# Nanobody design against the ribonuclease P protein component

The target is the ribonuclease P protein component from Pseudomonadota: MQRLTKHQRIRTRPEYGRVFNQSKKIHSPHFTLLVHWTMQDQPARLGLIISKKAAPKAVDRNRIKRLVRESFRRQKSLKAADYVVVAKPSVKQLTNQQVLTCLQHLWQRI

The starting nanobody, numbered sequentially like the target: QVQLVESGGGLVQAGGSLRLSCGASGTIVSILSIGWYRQASGKQRELVASIYEDGRTYYADSVKGRFTISRDNAKNTVYLQMNSLKPEDTAVYYCKAVEITDDDYAEYWGQGTQVTVSS

Computed backbone of the complex, before any changes:
Amino acid sequence: MQRLTKHQRIRTRPEYGRVFNQSKKIHSPHFTLLVHWTMQDQPARLGLIISKKAAPKAVDRNRIKRLVRESFRRQKSLKAADYVVVAKPSVKQLTNQQVLTCLQHLWQRI
Amino acid sequence: QVQLVESGGGLVQAGGSLRLSCGASGTIVSILSIGWYRQASGKQRELVASIYEDGRTYYADSVKGRFTISRDNAKNTVYLQMNSLKPEDTAVYYCKAVEITDDDYAEYWGQGTQVTVSS
């Protein structure tokens, strides 16, 4: 399993700010996906918000982060955009497979 | 905790100008961006202009060239200068701040200020 490269990650606070103000928002029971369209020649990039409120234990936060990154990596044709995945508190109740299934459904709704 | 208060709304004739102010109070150490939104009667709230930590700005196409967002960090205040106002600019205007703390985020909204542009 390969990690995301620096070109696949949202890197700065202003970039996150633009996603939070200038995005299409896709809500689901366990996640919110924010999509900020960018230039066609730019890579798809991922940002994560997995709070202590959503997952109080660090091991759980790291598990959810890994699963979100893996789900993003599996997407072969995402359009050029900055994608922010925000976890809701209900994610801590989910198994790994349930998380991946929820995320797959989110990507399909873009 | 951030509290936002808008001011400067009112009634103005088409072609006129108004300046909206958004004063921020409380603890503001992690604010990513401040933006102006508007909501016309019966419509969804829409982003009008925003300003980010790096000083870059965004404007909706409908207001480009007429509206200017600016920031006075010493006063913790963001302004929206609205020139060449049109009846379609009539709406309640809201200030929004976005904050990230730890691995979470928060959105703060002001109470709104009415702008009415008569023809």

All structures here are computed, and the effects on binding are predictions that no experiment has tested.

## The CDR3 loop

Round 1 pairs Glu99Leu with Thr101Tyr in the binder, and the predicted outcome for engagement of the target is an improvement. Neither position holds a steady contact before or after, although Leu32 in CDR1 now rests against target Phe20. The effect may be indirect, through the shape of the loop, and cannot be assigned to either edit. Both enter the baseline.

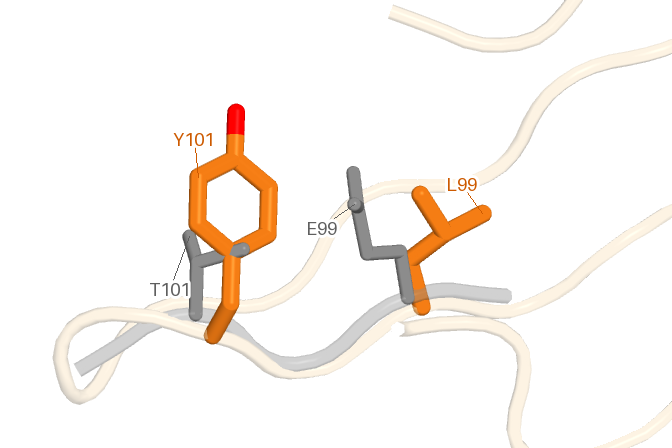
Glu99Leu and Thr101Tyr, with no target residue near enough to draw; in the close-ups, old side chains are gray, new ones orange and target residues blue. In every panel, a dashed line is a polar contact in that particular model; the text follows the consensus of the predictions, so the two can differ.

Round 2 makes Asp102Ile and Tyr105Leu. Between the baseline and this variant, the better predicted binder is the baseline. Tyr105 lies against target Phe20 and Val86, whereas leucine reaches only Phe20, and position 102 gives up a glancing contact with target Ser51. A broad ring may cover this hydrophobic patch better, though the two edits are not separated. Neither is kept.

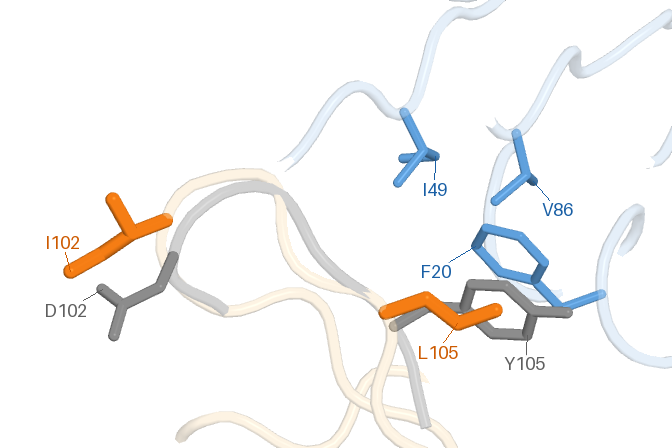
Tyr105Leu and Asp102Ile, shown with target Phe20, Ile49 and Val86.

## CDR2 and the target's helical face

Round 3 combines Tyr52Asp and Glu53Leu, and modelled engagement of the target wanes sharply. In the baseline, Tyr52 lies across target Gly17, Arg18 and Asn21 and hydrogen-bonds to Gln22, while Glu53 forms a salt bridge with target Arg13. The edits remove both the ring and the charge at 53, and the variant has no reliable placement on the target. The baseline stands.

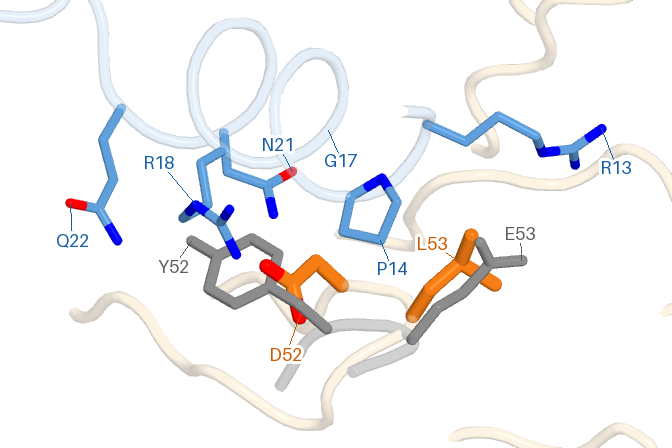
Tyr52Asp and Glu53Leu, shown with target Arg13, Gly17, Arg18, Asn21 and Gln22.

Round 4 tries Tyr52Leu with Asp54Ile, and predicted affinity goes down steeply. Baseline Asp54 sits against target Pro14 and pairs with the positive charge of Arg18. Isoleucine cannot form that salt bridge, nor can leucine supply the hydrogen bond of Tyr52. No dependable complex emerges, and both edits are dropped.

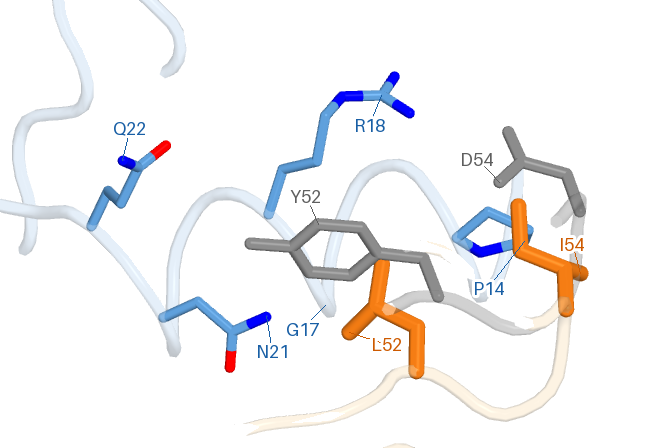
Tyr52Leu and Asp54Ile, shown with target Pro14, Gly17, Arg18, Asn21 and Gln22.

In round 5, Tyr52Gln alone greatly reduces predicted binding. The binder's position becomes uncertain, so this one edit is enough to unsettle the interface. Glutamine can form hydrogen bonds, which suggests that polarity is no substitute for tyrosine's flat ring. Target Gly17 has no side chain and leaves room for such a ring to lie close to the helix. Tyr52 stays.

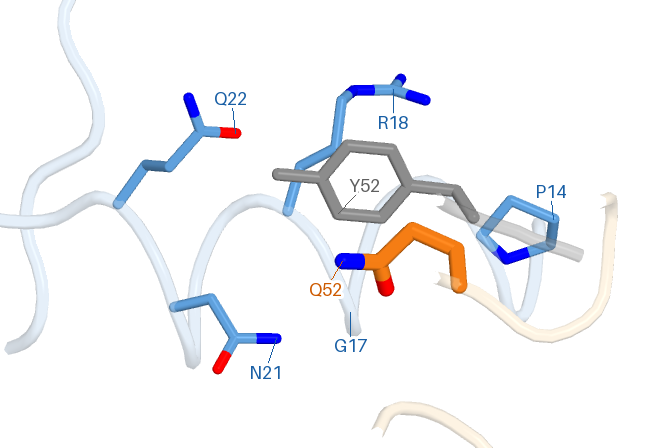
Tyr52Gln, shown with target Gly17, Arg18, Asn21 and Gln22.

After Tyr52Thr in round 6, the binder is expected to bind much more loosely. Threonine still touches target Gly17 and Arg18 but reaches neither Asn21 nor Gln22. Framework Tyr37 also loses its hydrogen bond to target Asn21, while binder Arg56 settles against target Arg18. A hydroxyl on so short a side chain apparently cannot span the site, and the edit is discarded.

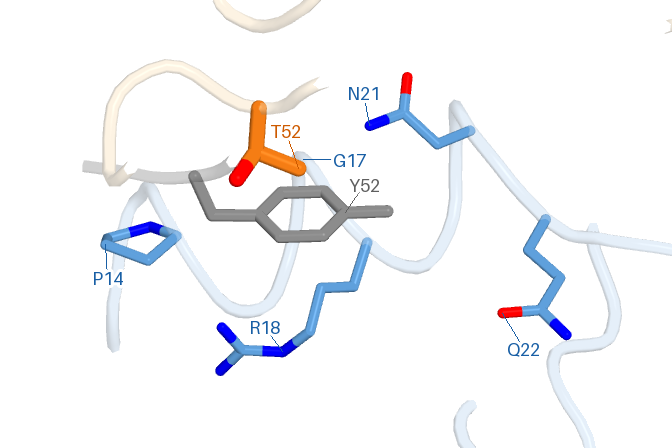
Tyr52Thr, shown with target Gly17, Arg18, Asn21 and Gln22.

Round 7 joins Tyr52Lys to Arg56Leu, and the predicted outcome is a large loss. Baseline Arg56 sits near target Arg18, a like charge. Leucine removes that pairing, but lysine brings a new positive charge to the same area and takes away the ring. With no trustworthy model of the complex, the effect of Leu56 is unknown. The baseline is unchanged.

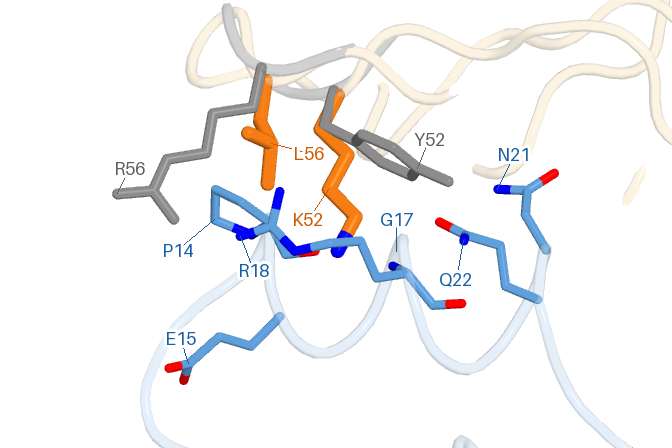
Tyr52Lys and Arg56Leu, with the variant laid onto the earlier design's pose near target Gly17, Arg18, Asn21 and Gln22.

Round 8 makes Tyr52Val and, in CDR3, Ile100Phe. Of the two designs, the baseline is by far the better predicted binder. Ile100 nestles against target Tyr16 and Phe20, but the variant cannot be placed with confidence, so the fit of a larger ring there is unclear. Losing Tyr52 could account for the result by itself. Neither edit carries forward.

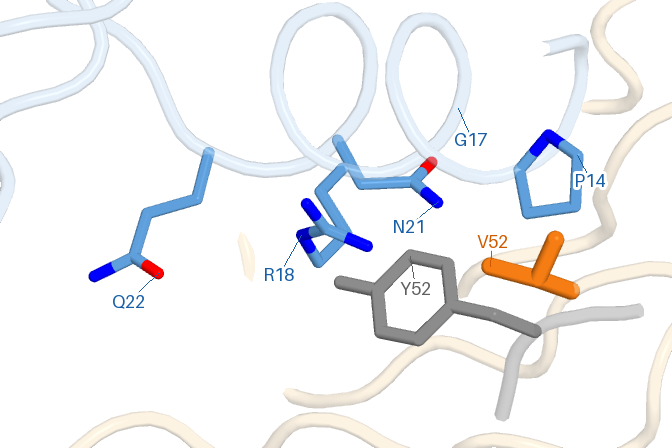
Tyr52Val, shown with target Gly17, Arg18, Asn21 and Gln22.

With Arg56Tyr in round 9, predicted engagement wanes. Tyrosine replaces the like-charge pairing with packing against target Arg18, which looks favorable locally. Other contacts shift, however: binder Leu32 leaves target Tyr16 and Phe20, Leu47 meets Gln22, and Tyr52 gains Pro14 while trading its packing on Asn21 for a hydrogen bond. The rearrangement may cost more than the charge relief gains, so Arg56 stays.

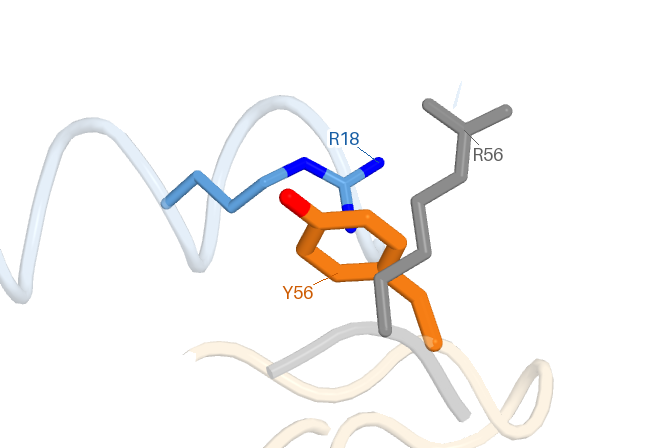
Arg56Tyr, shown with target Arg18.

Round 10 tests Ser50Asp, and predicted affinity falls a long way. Ser50 only grazes target Gln22. Aspartate instead presses against target Asn21, and Tyr52 loses its own packing there. A larger, charged group probably crowds the tyrosine and sheds water without finding a positive partner. The edit is set aside.

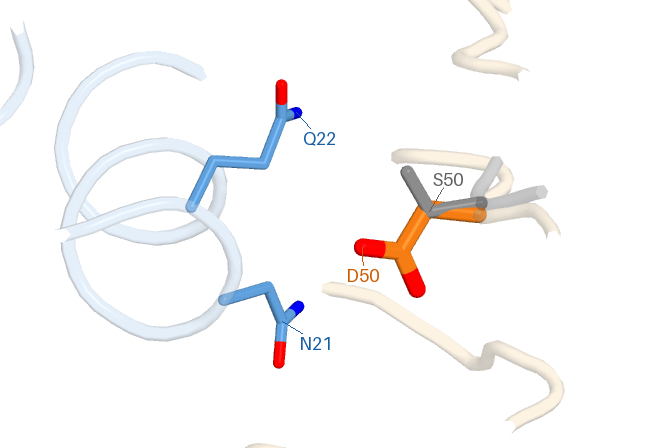
Ser50Asp, shown with target Asn21 and Gln22.

In round 11, Asp54Asn together with Ile100Val strongly reduces predicted binding. Both edits are conservative, yet no convincing bound arrangement remains, even with Tyr52 present. Asparagine lacks the charge for a salt bridge with target Arg18, and valine offers less surface to target Tyr16 and Phe20. Either could be responsible, and neither is kept.

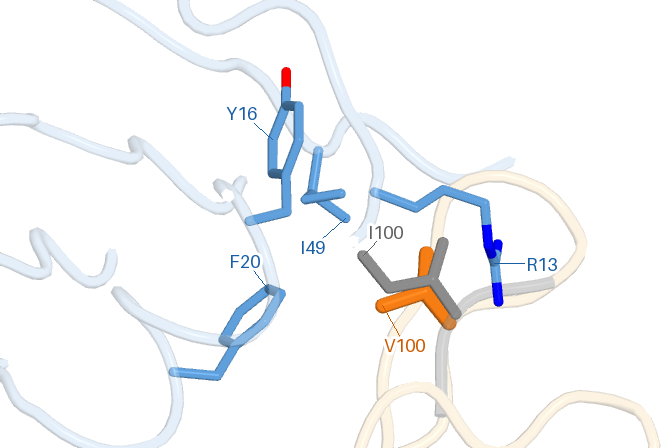
Ile100Val, shown with target Arg13, Tyr16, Phe20 and Ile49.

## The CDR1 loop

After Ile31Glu in round 12, the binder is predicted to bind more tightly. Ile31 just brushes target Arg13, and glutamate has no steady contact at all. Nearby, binder Ser30 loses its backbone hydrogen bond to Arg13, and Leu32 leaves Arg13 and Tyr16. In exchange, Ser33 meets target Gly17, Leu47 meets Asn21 and Glu53 meets Pro14. An added negative charge may suit this basic surface, but the contacts give no clear explanation. Glu31 joins the baseline.

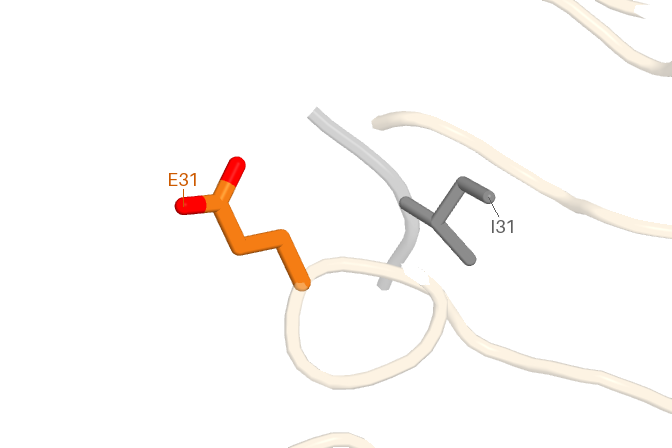
Ile31Glu, with the old binder laid onto the new pose and no target residue near enough to draw.

Round 13 pairs Ser33Gln with Asp102Pro in CDR3, and the predicted outcome is an improvement. Serine touches target Gly17, and the longer glutamine extends to Pro14 as well. Glu53 exchanges packing on target Arg13 for a salt bridge, while Ile100 loses a backbone hydrogen bond to that arginine. Position 102 has no steady contact either way, though proline could stiffen the loop. The credit cannot be divided, and both edits enter the baseline.

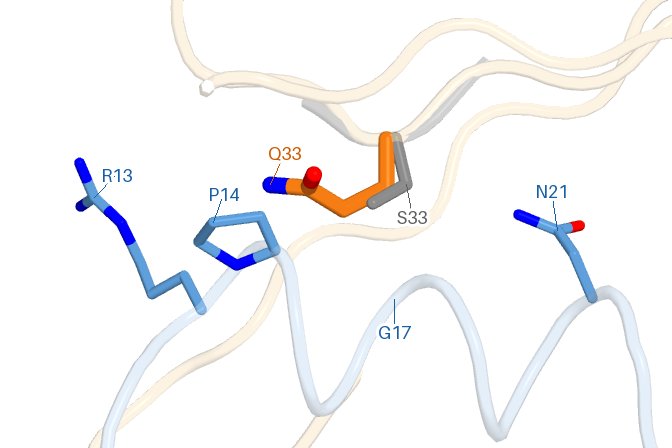
Ser33Gln, shown with target Arg13, Pro14, Gly17 and Asn21.

## CDR2 and CDR3 across the helical face and the Ser51 loop

Round 14 combines Tyr52Trp and Val98Ser. Of baseline and variant, the baseline is predicted to bind far better. Tryptophan is aromatic but bulkier than tyrosine, and lacks the hydroxyl available for bonding to target Gln22. Serine removes the hydrophobic side chain that Val98 sets against target Phe20. The variant finds no reliable pose and is dropped, without showing which edit matters more.

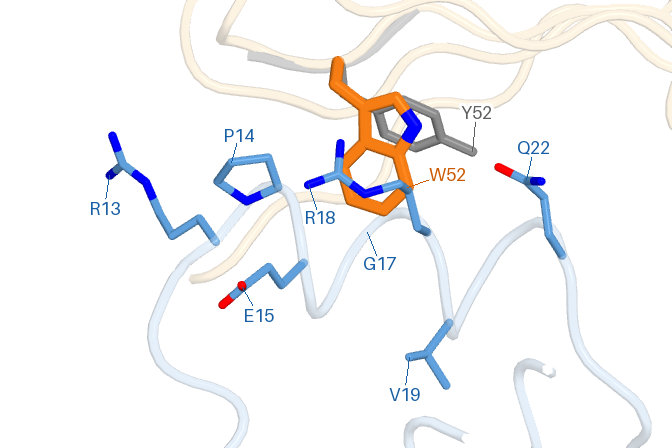
Tyr52Trp, with the variant laid onto the earlier design's pose near target Gly17, Arg18 and Gln22.

Round 15 makes Glu53Lys and Asp103Ser, and modelled engagement weakens greatly. Baseline Glu53 pairs with target Arg13, while Asp103 forms a salt bridge with target Lys65 and a backbone-to-backbone hydrogen bond with Ser51. Reversing one charge and removing the other plausibly loosens both ends of the interface, and the binder's placement becomes uncertain. Both acids stay.

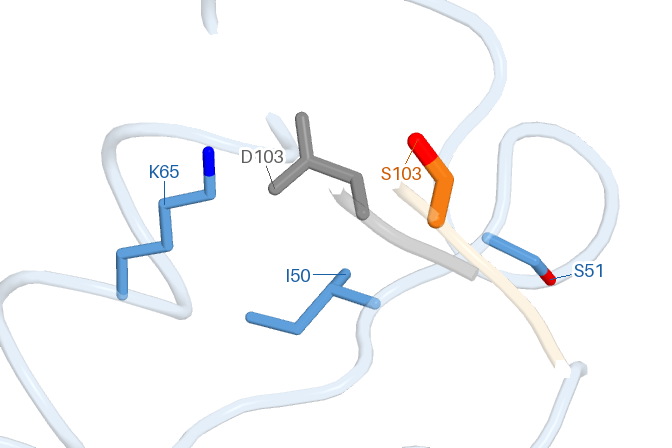
Asp103Ser, shown with target Ile50, Ser51 and Lys65.

With Tyr52Leu and Glu53Asp in round 16, predicted affinity goes down sharply. Aspartate keeps the charge that faces target Arg13 but has a shorter reach. As in round 4, a variant carrying Leu52 yields no dependable complex, so the result says little about aspartate itself. The baseline holds.

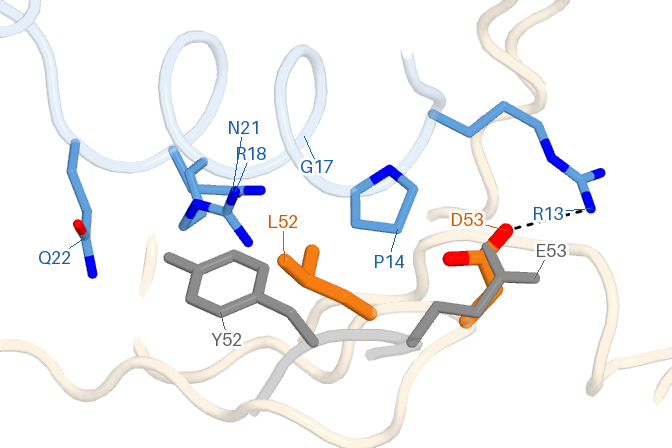
Tyr52Leu and Glu53Asp, shown with target Arg13, Gly17, Arg18, Asn21 and Gln22.

In round 17, Arg56Tyr with Asp104Pro greatly reduces predicted binding. Tyr56 again lies against target Arg18, and Tyr52 again gains a hydrogen bond to Asn21. Pro104 keeps only a light touch on target Ser51, where aspartate packed, and neighboring Asp103 loses its bonds to Ser51 and Lys65. Proline may distort this stretch of backbone, although Arg56Tyr was already unfavorable on an earlier baseline. Neither edit is adopted.

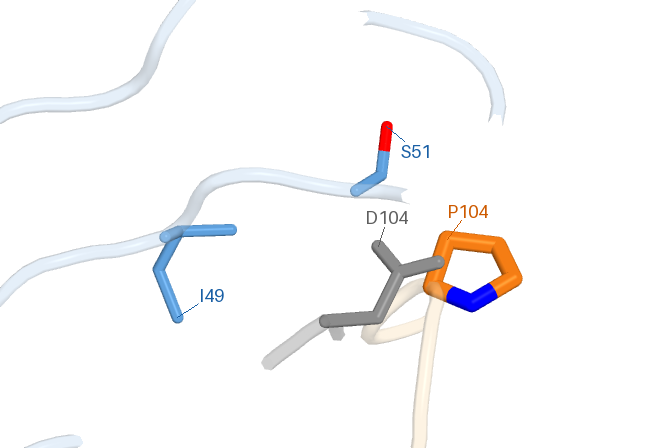
Asp104Pro, shown with target Ile49 and Ser51.

After Asp54Glu and Asp104Phe in round 18, the binder is expected to bind far more loosely. Glutamate preserves the contact with target Pro14 and the salt bridge to Arg18. Phenylalanine leaves target Ser51 and only skims Ile49, while Tyr105 gains contact with Val86. The visible loss is at 104, but it hardly explains the size of the drop, and the longer acid at 54 may contribute. Both edits are discarded.

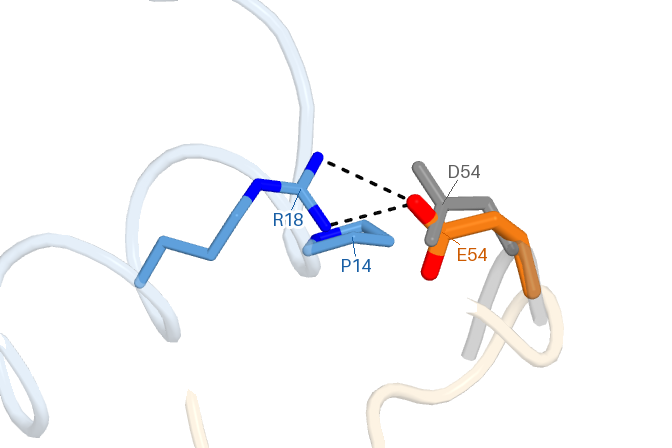
Asp54Glu, shown with target Pro14 and Arg18.

Round 19 makes Asp54Leu and Asp103Phe, and the predicted outcome is a large loss. Leu54 still touches target Pro14 and Phe103 keeps the backbone bond to Ser51, but the salt bridges to Arg18 and Lys65 disappear. Binder Gln33 also leaves Pro14, and Arg56 moves against Arg18. Hydrophobic groups appear to be poor replacements for these charge pairs, at least together, and the baseline is retained.

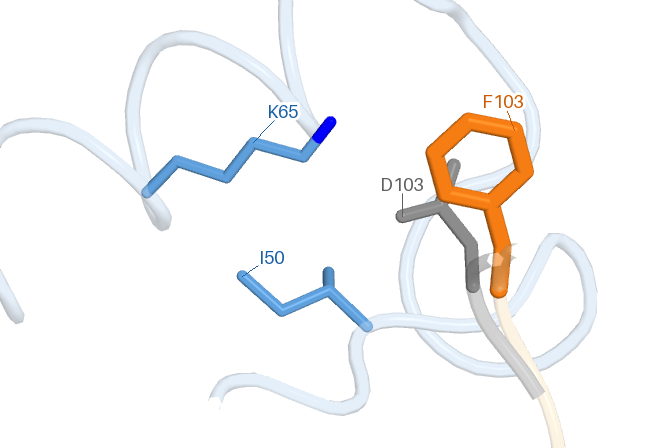
Asp103Phe, shown with target Ile50 and Lys65.

## The complex and what the target favors

The best design is the baseline set in round 13, carrying Ile31Glu, Ser33Gln, Glu99Leu, Thr101Tyr and Asp102Pro. Its interface is modelled with confidence, and it is predicted to bind far better than the starting nanobody.

Its sequence is: QVQLVESGGGLVQAGGSLRLSCGASGTIVSELQIGWYRQASGKQRELVASIYEDGRTYYADSVKGRFTISRDNAKNTVYLQMNSLKPEDTAVYYCKAVLIYPDDYAEYWGQGTQVTVSS

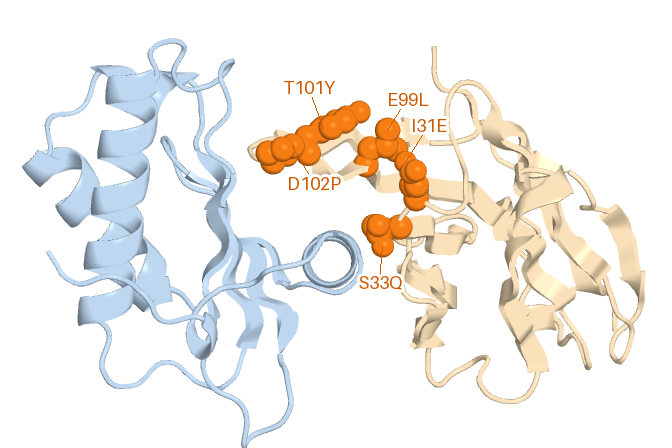
The whole final complex, with the target in pale blue, the binder in pale orange and the side chains that differ from the start as orange spheres.

The predictions favor tyrosine at binder position 52, lying over target Gly17, Arg18 and Asn21 and bonding to Gln22. Every variant that replaces it fares far worse, including the single edits to glutamine and threonine. Beside it, small Ser50 is preferred to aspartate, while Tyr37, Leu47 and Lys96 surround target Asn21.

They also favor acids opposite the target's positive charges: Glu53 at Arg13, Asp54 at Arg18 and Asp103 at Lys65, with Asp104 resting against the Ser51 loop. Target Phe20 is covered by the hydrophobic side chains of Val98, Ile100 and Tyr105. These preferences rest on contacts and paired edits, so each is less certain than that for Tyr52.

The predicted gains come from the margins, with glutamine at 33 reaching target Pro14 and with edits at 31, 99, 101 and 102, which hold no steady contact. The models argue against replacing or crowding Tyr52, removing the paired acids, trimming the side chains around Phe20, and placing proline or phenylalanine at 104. They also caution against assuming that a like-charge pair is worth removing, since Arg56 outperforms tyrosine despite its nearness to target Arg18.